Designing a minibinder for a Bacillota glycosyltransferase

A tyrosine on one of the target's strands stands out at this site, where three aromatic side chains of the starting binder gather around it. The target is a glycosyltransferase family 2 protein from Bacillota, possibly just one domain, and the binder has 68 residues.

Target: MIDISIIVPIYNLENKLSKCIESLLSQTFKNIEIILVNDGSKDNSLKICRYYQNIDKRIIVIDISNSGVEKARLKGLEKSCGEYVMYVDGDDWLSNSACELLYNNLKETNADIVIGNYSRVIGKKGLIKKIIEKLPIVL

Starting binder: MLFLKLGGFPILVLWLGDYDDEDDDDDDFKFVWIYKPPKDKNAREERYREVMKVLAEIKEEFKAARKQ

Predicted starting complex, target first:
Amino acid sequence: MIDISIIVPIYNLENKLSKCIESLLSQTFKNIEIILVNDGSKDNSLKICRYYQNIDKRIIVIDISNSGVEKARLKGLEKSCGEYVMYVDGDDWLSNSACELLYNNLKETNADIVIGNYSRVIGKKGLIKKIIEKLPIVL
Amino acid sequence: MLFLKLGGFPILVLWLGDYDDEDDDDDDFKFVWIYKPPKDKNAREERYREVMKVLAEIKEEFKAARKQ
Repeated sequence: MIDISIIVPIYNLENKLSKCIESLLSQTFKNIEIILVNDGSKDNSLKICRYYQNIDKRIIVIDISNSGVEKARLKGLEKSCGEYVMYVDGDDWLSNSACELLYNNLKETNADIVIGNYSRVIGKKGLIKKIIEKLPIVL
Repeated sequence: MLFLKLGGFPILVLWLGDYDDEDDDDDDFKFVWIYKPPKDKNAREERYREVMKVLAEIKEEFKAARKQ
């Protein structure tokens, strides 16, 4: 049984997609499927998808005509078999333990959604504190 | 780690790491999220939209706090 389905919408990302995919393949959390949804790319994005599919059996490639990011994500969701879902844009990447942290916190809390935040560099900790102080808190 | 509730959703926000690539999107933060989709395949699209609405609200609060 697959724990996490990671859905990756892709449109014209030949220069960024490999970094994204490799960050998903290197996750410490191993019980994943990676659903690459090629949204009608005109560049080498689909070839890159197929390359990684041939290397790792956890990768599923869906090739559709260009329909926009929302429909690409929904196509991936339709195909997904994981107990949980994540969405990662093909021009982004995840730190090595991101899936493990998100999964464990979702399982261990009453949260319906767990959000992982990446912030810029040390000087930004003051900014994060301001953000936390302004959000509505439910006890 | 931050535990909050928006629109009826208990939400956990946690820090995953530094964001040290030079990215010109100007947000100074990046979100990744995980949730459990409904077992009923017909309900999955609506749940997706509910989740995206919550995420958009949180993003707007982060942006507003940064401008101060």

That tyrosine is Tyr87. Nearby, the binder's second and third strands pair with the target's strand from Ile113 to Asn117, and its helix lies across neighbouring side chains. All structures and binding effects here come from computation, not measurement. Each variant edits the binder and is compared with the parent sequence, the best design so far.

1. Tyr35, in the binder's third strand, packs against and hydrogen-bonds to the target's Val85 and Tyr87. Does the Y35H variant hold on more tightly? Seemingly not; its predicted grip loosens, and the edit is dropped. Histidine keeps those contacts and adds the target's Ile113, so the contacts offer no explanation. Its smaller, more polar ring may suit this hydrophobic surface less well.

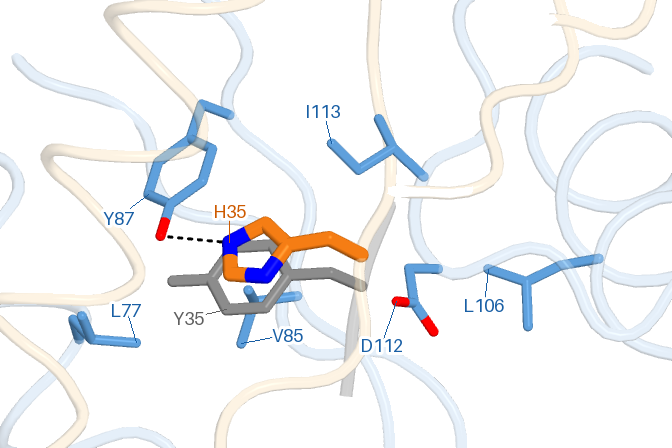
Y35H near the target's Val85, Tyr87 and Ile113, with the old side chain gray, the new one orange and target residues blue. Each close-up shows one of several predicted models, with close polar atoms joined by dashes; the text counts only contacts that most of the models share.

2. Second-strand Trp15 only grazes the target's Asn117, Ser119 and Ile128. Is W15Y worth making? Not for binding; no change is expected, and the parent stays. Tyrosine settles against the target's Ile128, but either ring seems to serve here.

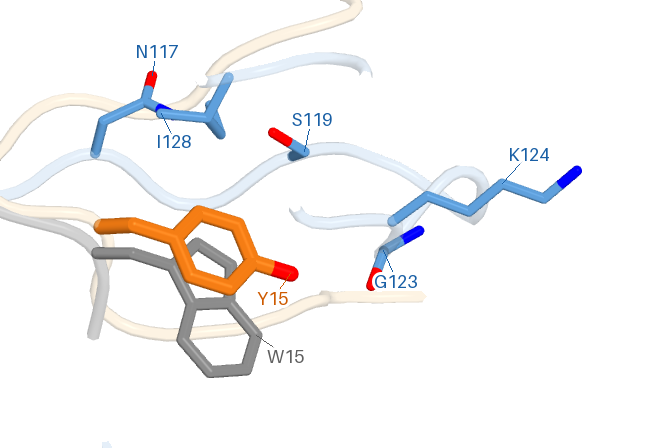
W15Y with the target's Asn117, Ser119 and Ile128.

3. Third-strand Trp33 rests on the target's Tyr87 and Ile115. If the parent sequence acquires W33Y, which way does binding move? Downward, the prediction says, so tryptophan stays. Tyrosine touches the same pair, but its single ring probably covers them less fully.

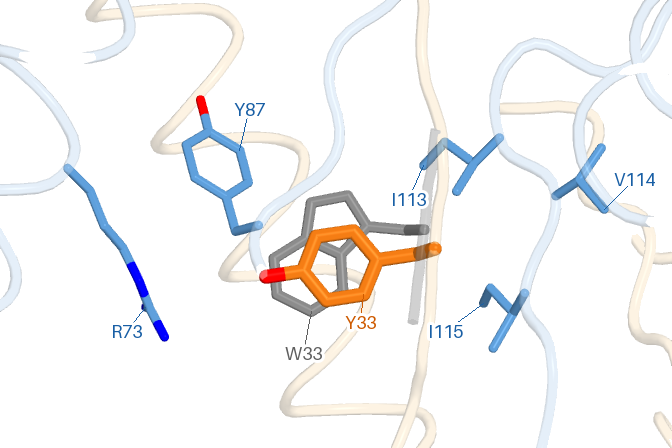
W33Y with the target's Tyr87 and Ile115.

4. First-strand Leu2 touches the target's Ile132, and Arg44, in the binder's helix, touches the target's Leu77. Does L2V with R44E tighten the hold? Seemingly not; modelled binding weakens, and neither is kept. Both contacts survive. The shorter valine could be responsible, or a new negative charge near the target's Glu78, but neither edit is tested alone.

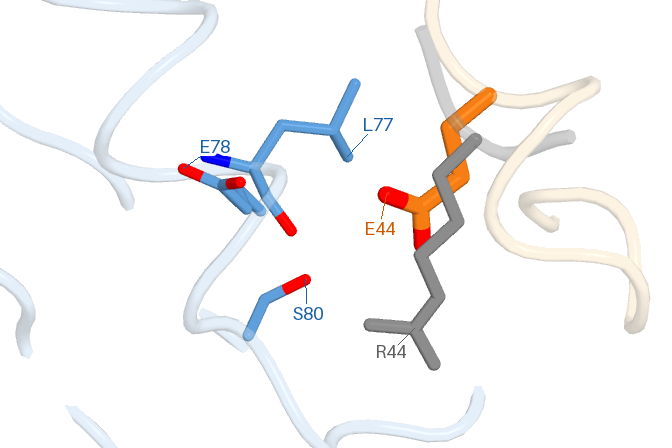
R44E with the target's Leu77, Glu78 and Ser80.

5. Second-strand Leu14 lies against the target's Asn105 and Val114. Is L14Y worthwhile? Probably not; binding is predicted to fall, and the parent stands. Tyrosine reaches the target's Leu101 and Leu102, hydrogen-bonding to the latter's backbone, but leaves Asn105. The ring may be too bulky for this space between helix and strand.

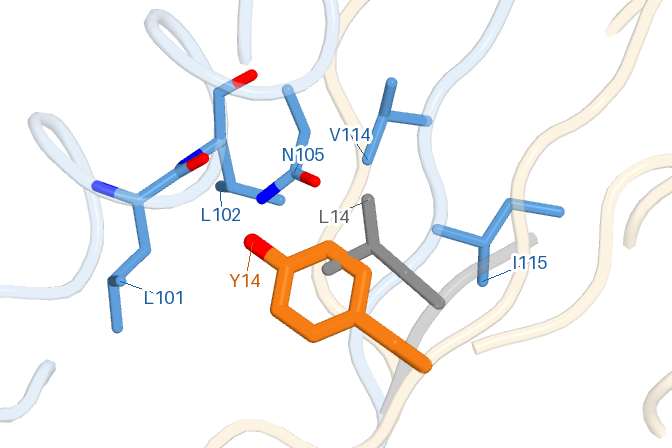
L14Y with the target's Leu101, Leu102, Asn105 and Val114.

6. Glu22, in a binder loop, has no lasting contact with the target. Where would E22K send binding? Probably nowhere; the prediction is flat, and the edit is left out. Lysine finds no partner either, which likely makes the charge reversal unimportant.

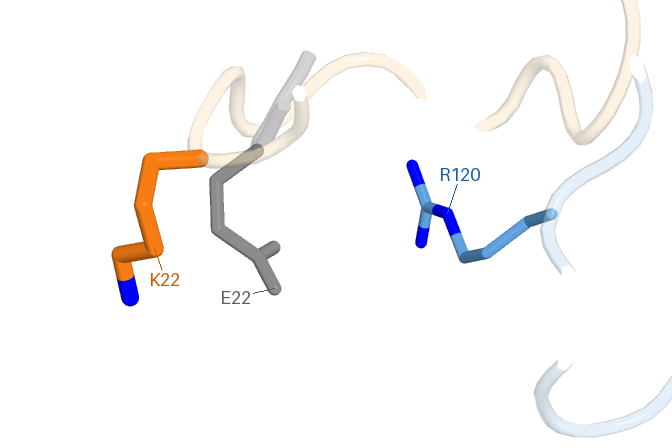
E22K with the target's Arg120.

7. The binder's Leu14 meets the target's Asn105 and Val114, while its loop residue Tyr19 lies along the target's Tyr118, Ser119 and Arg120. Does L14I with Y19K grip more tightly? Seemingly yes; predicted binding improves, and this becomes the parent sequence. Isoleucine keeps the old contacts and adds the target's Leu101. Lysine forms a salt bridge with the target's Asp92, hydrogen-bonds to the Trp93 backbone and packs against Trp93 and Tyr118. A compact, strand-favoring side chain and a new charge pair are both plausible causes, and their shares cannot be separated.

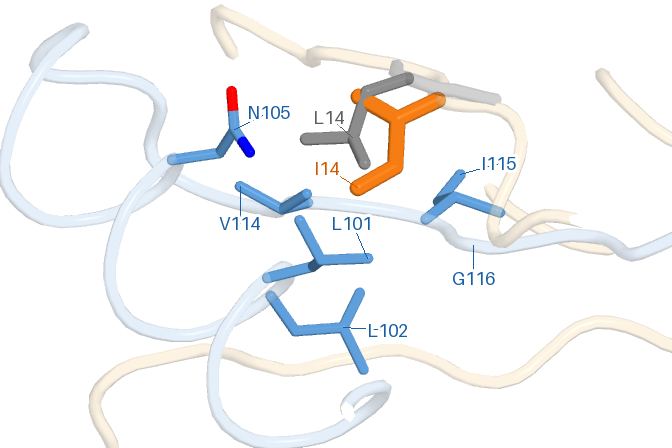
L14I with the target's Leu101, Leu102, Asn105 and Val114.

8. First-strand Phe3 contacts the target's Ala111 and Val138, and the binder's terminal Gln68 contacts the target's Lys130. Do F3Y and Q68R pay off? Not in predicted binding, which holds level, so neither is adopted. Tyrosine retains only Ala111, and arginine just brushes Lys130. These outlying contacts appear to count for little.

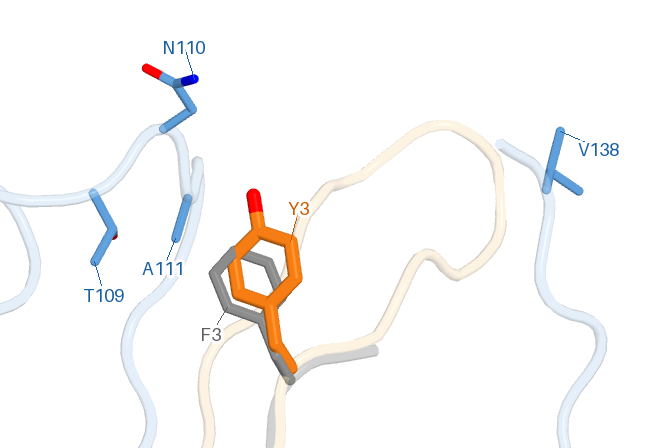
F3Y with the target's Ala111 and Val138.

9. Third-strand Ile34 sits among the target's Ile4, Tyr84, Met86, Leu102, Tyr103 and Leu106, and packs and pairs with Val114. Next to it, the binder's Tyr35 meets the target's Val85, Tyr87 and Ile113. What would I34P with Y35H do to binding? It drops steeply in the prediction, and both edits are discarded. No reliable bound arrangement emerges, so there are no new contacts to describe. Proline lacks the backbone NH used in strand pairing and would fill the pocket poorly, though Y35H, already unfavorable alone, may contribute.

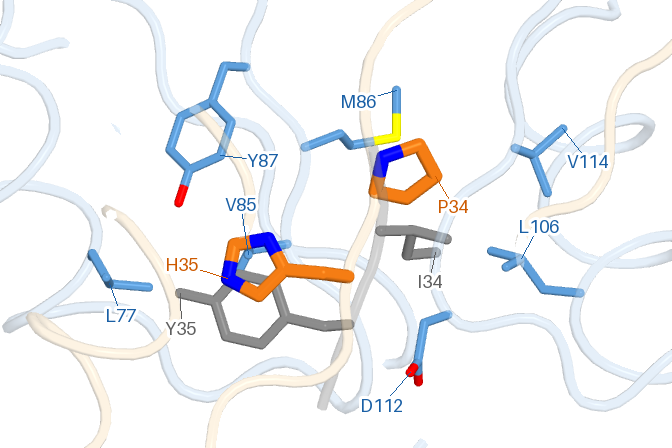
I34P and Y35H with the target's Val85, Met86, Tyr87, Leu106 and Val114.

10. In the first strand, Phe3 touches the target's Ala111 and Val138, while Lys5 touches Val138 and pairs with the target's Pro136 backbone. Does F3G with K5H hold on better? Seemingly not; the computed grip stays similar, and the parent is unchanged. Both positions lose steady contact, suggesting that they carry little of the interface.

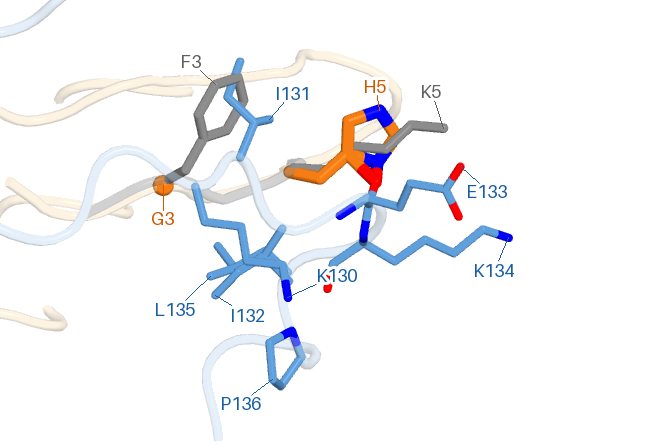
F3G and K5H with the target's stretch from Lys130 to Pro136.

11. Phe62, in the binder's helix, packs against the target's Ile122 and Ile131. Is F62K worth it? Probably not; weaker binding is predicted, so phenylalanine remains. Lysine abandons both isoleucines and only skims the target's Asn117. A charged side chain is likely a poor cover for this nonpolar patch.

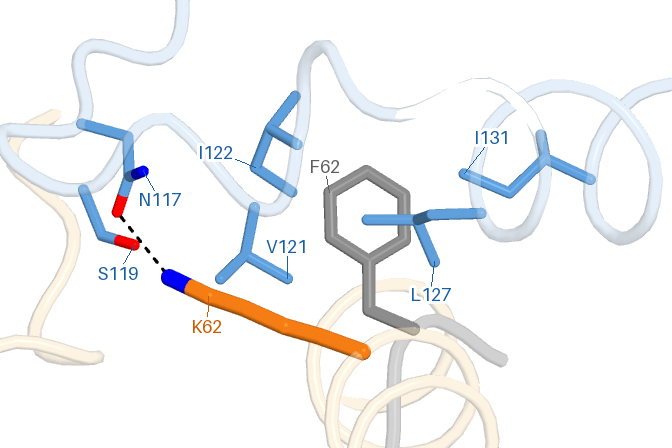
F62K with the target's Asn117, Ile122 and Ile131.

12. Arg49, also in the helix, forms a salt bridge with the target's Glu70. With R49S, which way would binding go? Most likely nowhere; the predicted level holds, and the parent is retained. Serine makes no steady contact. Water may compete for this charge pair, leaving it little net value.

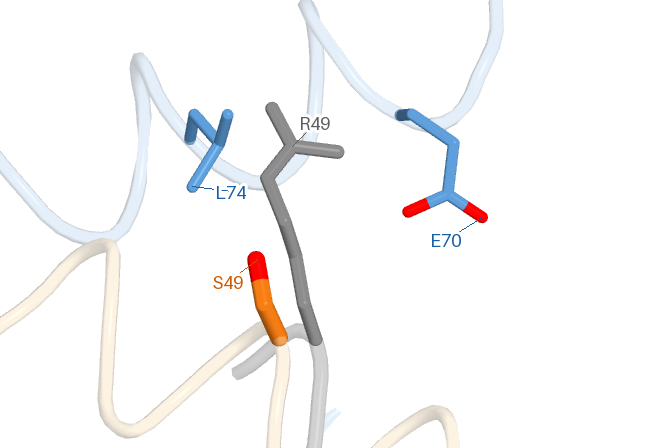
R49S with the target's Glu70 and Leu74.

13. Second-strand Pro10 rests on the target's Asp112 and hydrogen-bonds to its backbone. Does the P10R variant cling more tightly? Seemingly yes; modelled binding rises, and it becomes the parent sequence. Arginine packs against the target's Asn110 and makes backbone bonds with Asp112 and Ile113. No salt bridge appears, so the gain may come from replacing proline with a residue better suited to strand pairing.

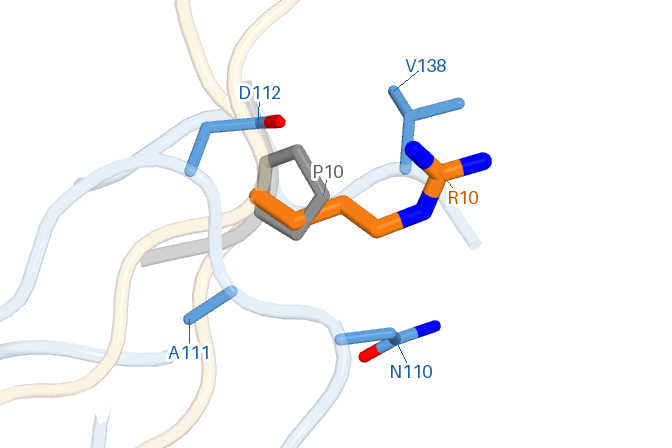
P10R with the target's Asn110, Ala111 and Asp112.

14. First-strand Leu6 has no consistent partner on the target. Is L6Q worth having? Not for binding; no shift is expected, and it is set aside. Glutamine only grazes the target's Leu135 and Pro136, probably too lightly to matter.

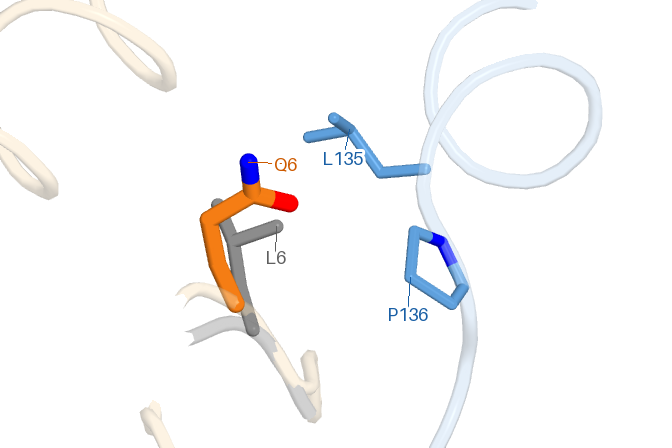
L6Q with the target's Leu135 and Pro136.

15. The binder's Arg49 still pairs with the target's Glu70. Suppose the parent takes on R49N: where does binding head? Probably nowhere; the prediction stays flat, and arginine remains. Asparagine loses the salt bridge just as serine does, further suggesting that it is dispensable.

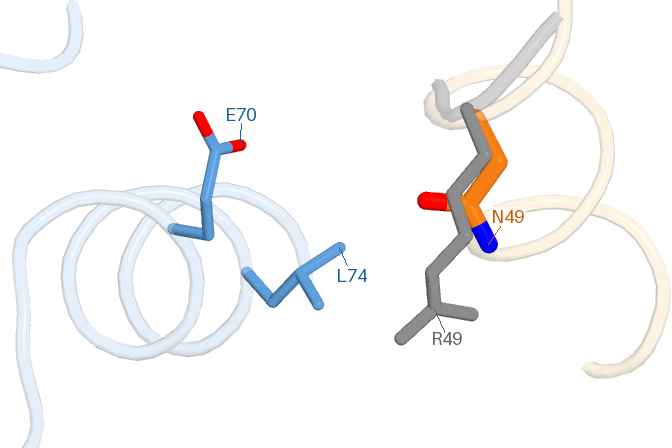
R49N with the target's Glu70 and Leu74.

16. In the binder's loops, Gly17 brushes the target's Asn117 and Tyr118, and Pro37 rests on the target's Tyr84 and Val85. Does G17N with P37N strengthen the hold? Seemingly not; predicted binding is similar, and neither is carried forward. The binder's Asn17 makes no steady contact, while its Asn37 keeps the packing and hydrogen-bonds to the target's Ser80, Gly82 and Glu83. Those bonds may merely replace bonds to water, or be offset by packing lost at the binder's Trp15 and Leu16.

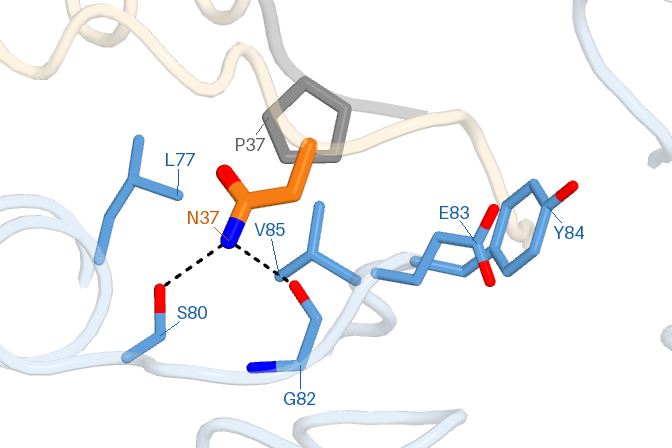
P37N with the target's Ser80, Gly82, Glu83, Tyr84 and Val85.

17. First-strand Lys5 touches the target's Val138, and second-strand Leu12 touches the target's Asn105 and Val114. Are K5R and L12V worth making? Not for binding; no change is expected, so the parent stands. Arginine keeps its contact and adds a backbone bond with the target's Pro136. Valine shifts to the target's Thr109 and Ala111 while preserving strand pairing with Ile113 and Ile115, which may be what matters more here.

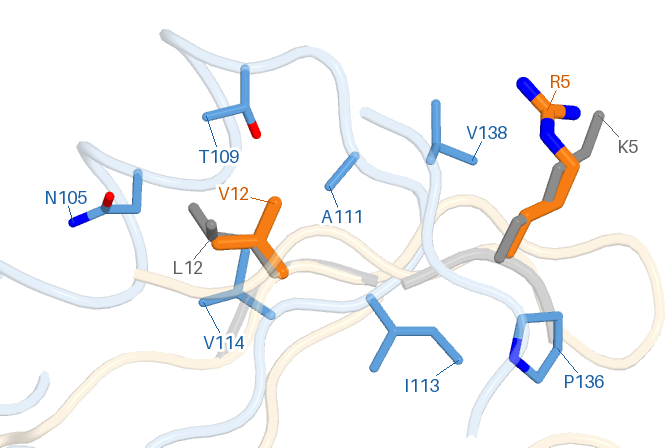
L12V and K5R with the target's Asn105, Thr109, Ala111, Val114, Pro136 and Val138.

The best design overall is variant 13, carrying P10R, L14I and Y19K. Its modelled interface is confident, and it is predicted to bind far better than the starting binder.

Final binder: MLFLKLGGFRILVIWLGDKDDEDDDDDDFKFVWIYKPPKDKNAREERYREVMKVLAEIKEEFKAARKQ

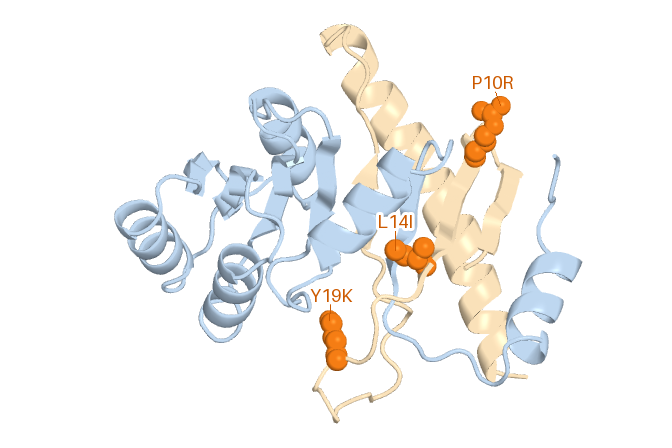
The whole final complex, with the target pale blue, the binder pale orange and side chains that differ from the start as orange spheres.

What does this target want from a binder? The predictions favor unbroken backbone pairing along the target's Asp112 to Asn117, supplied by binder positions 10 to 16, 32 and 34, with arginine preferred to proline at 10. They favor large aromatics on the target's hydrophobic surfaces: Trp33 and Tyr35 around its Tyr87, and Phe62 against its Ile131. Binder position 34 appears to need a nonpolar, strand-friendly residue such as isoleucine. A compact aliphatic at 14 is favored together with a lysine at 19 that reaches the target's Asp92.

The predictions argue against smaller rings at 33 or 35, tyrosine at 14, lysine at 62, and the pairs L2V with R44E and I34P with Y35H. Binder positions 3, 5, 6, 22, 49 and 68 tolerate the edits tried, with no predicted gain.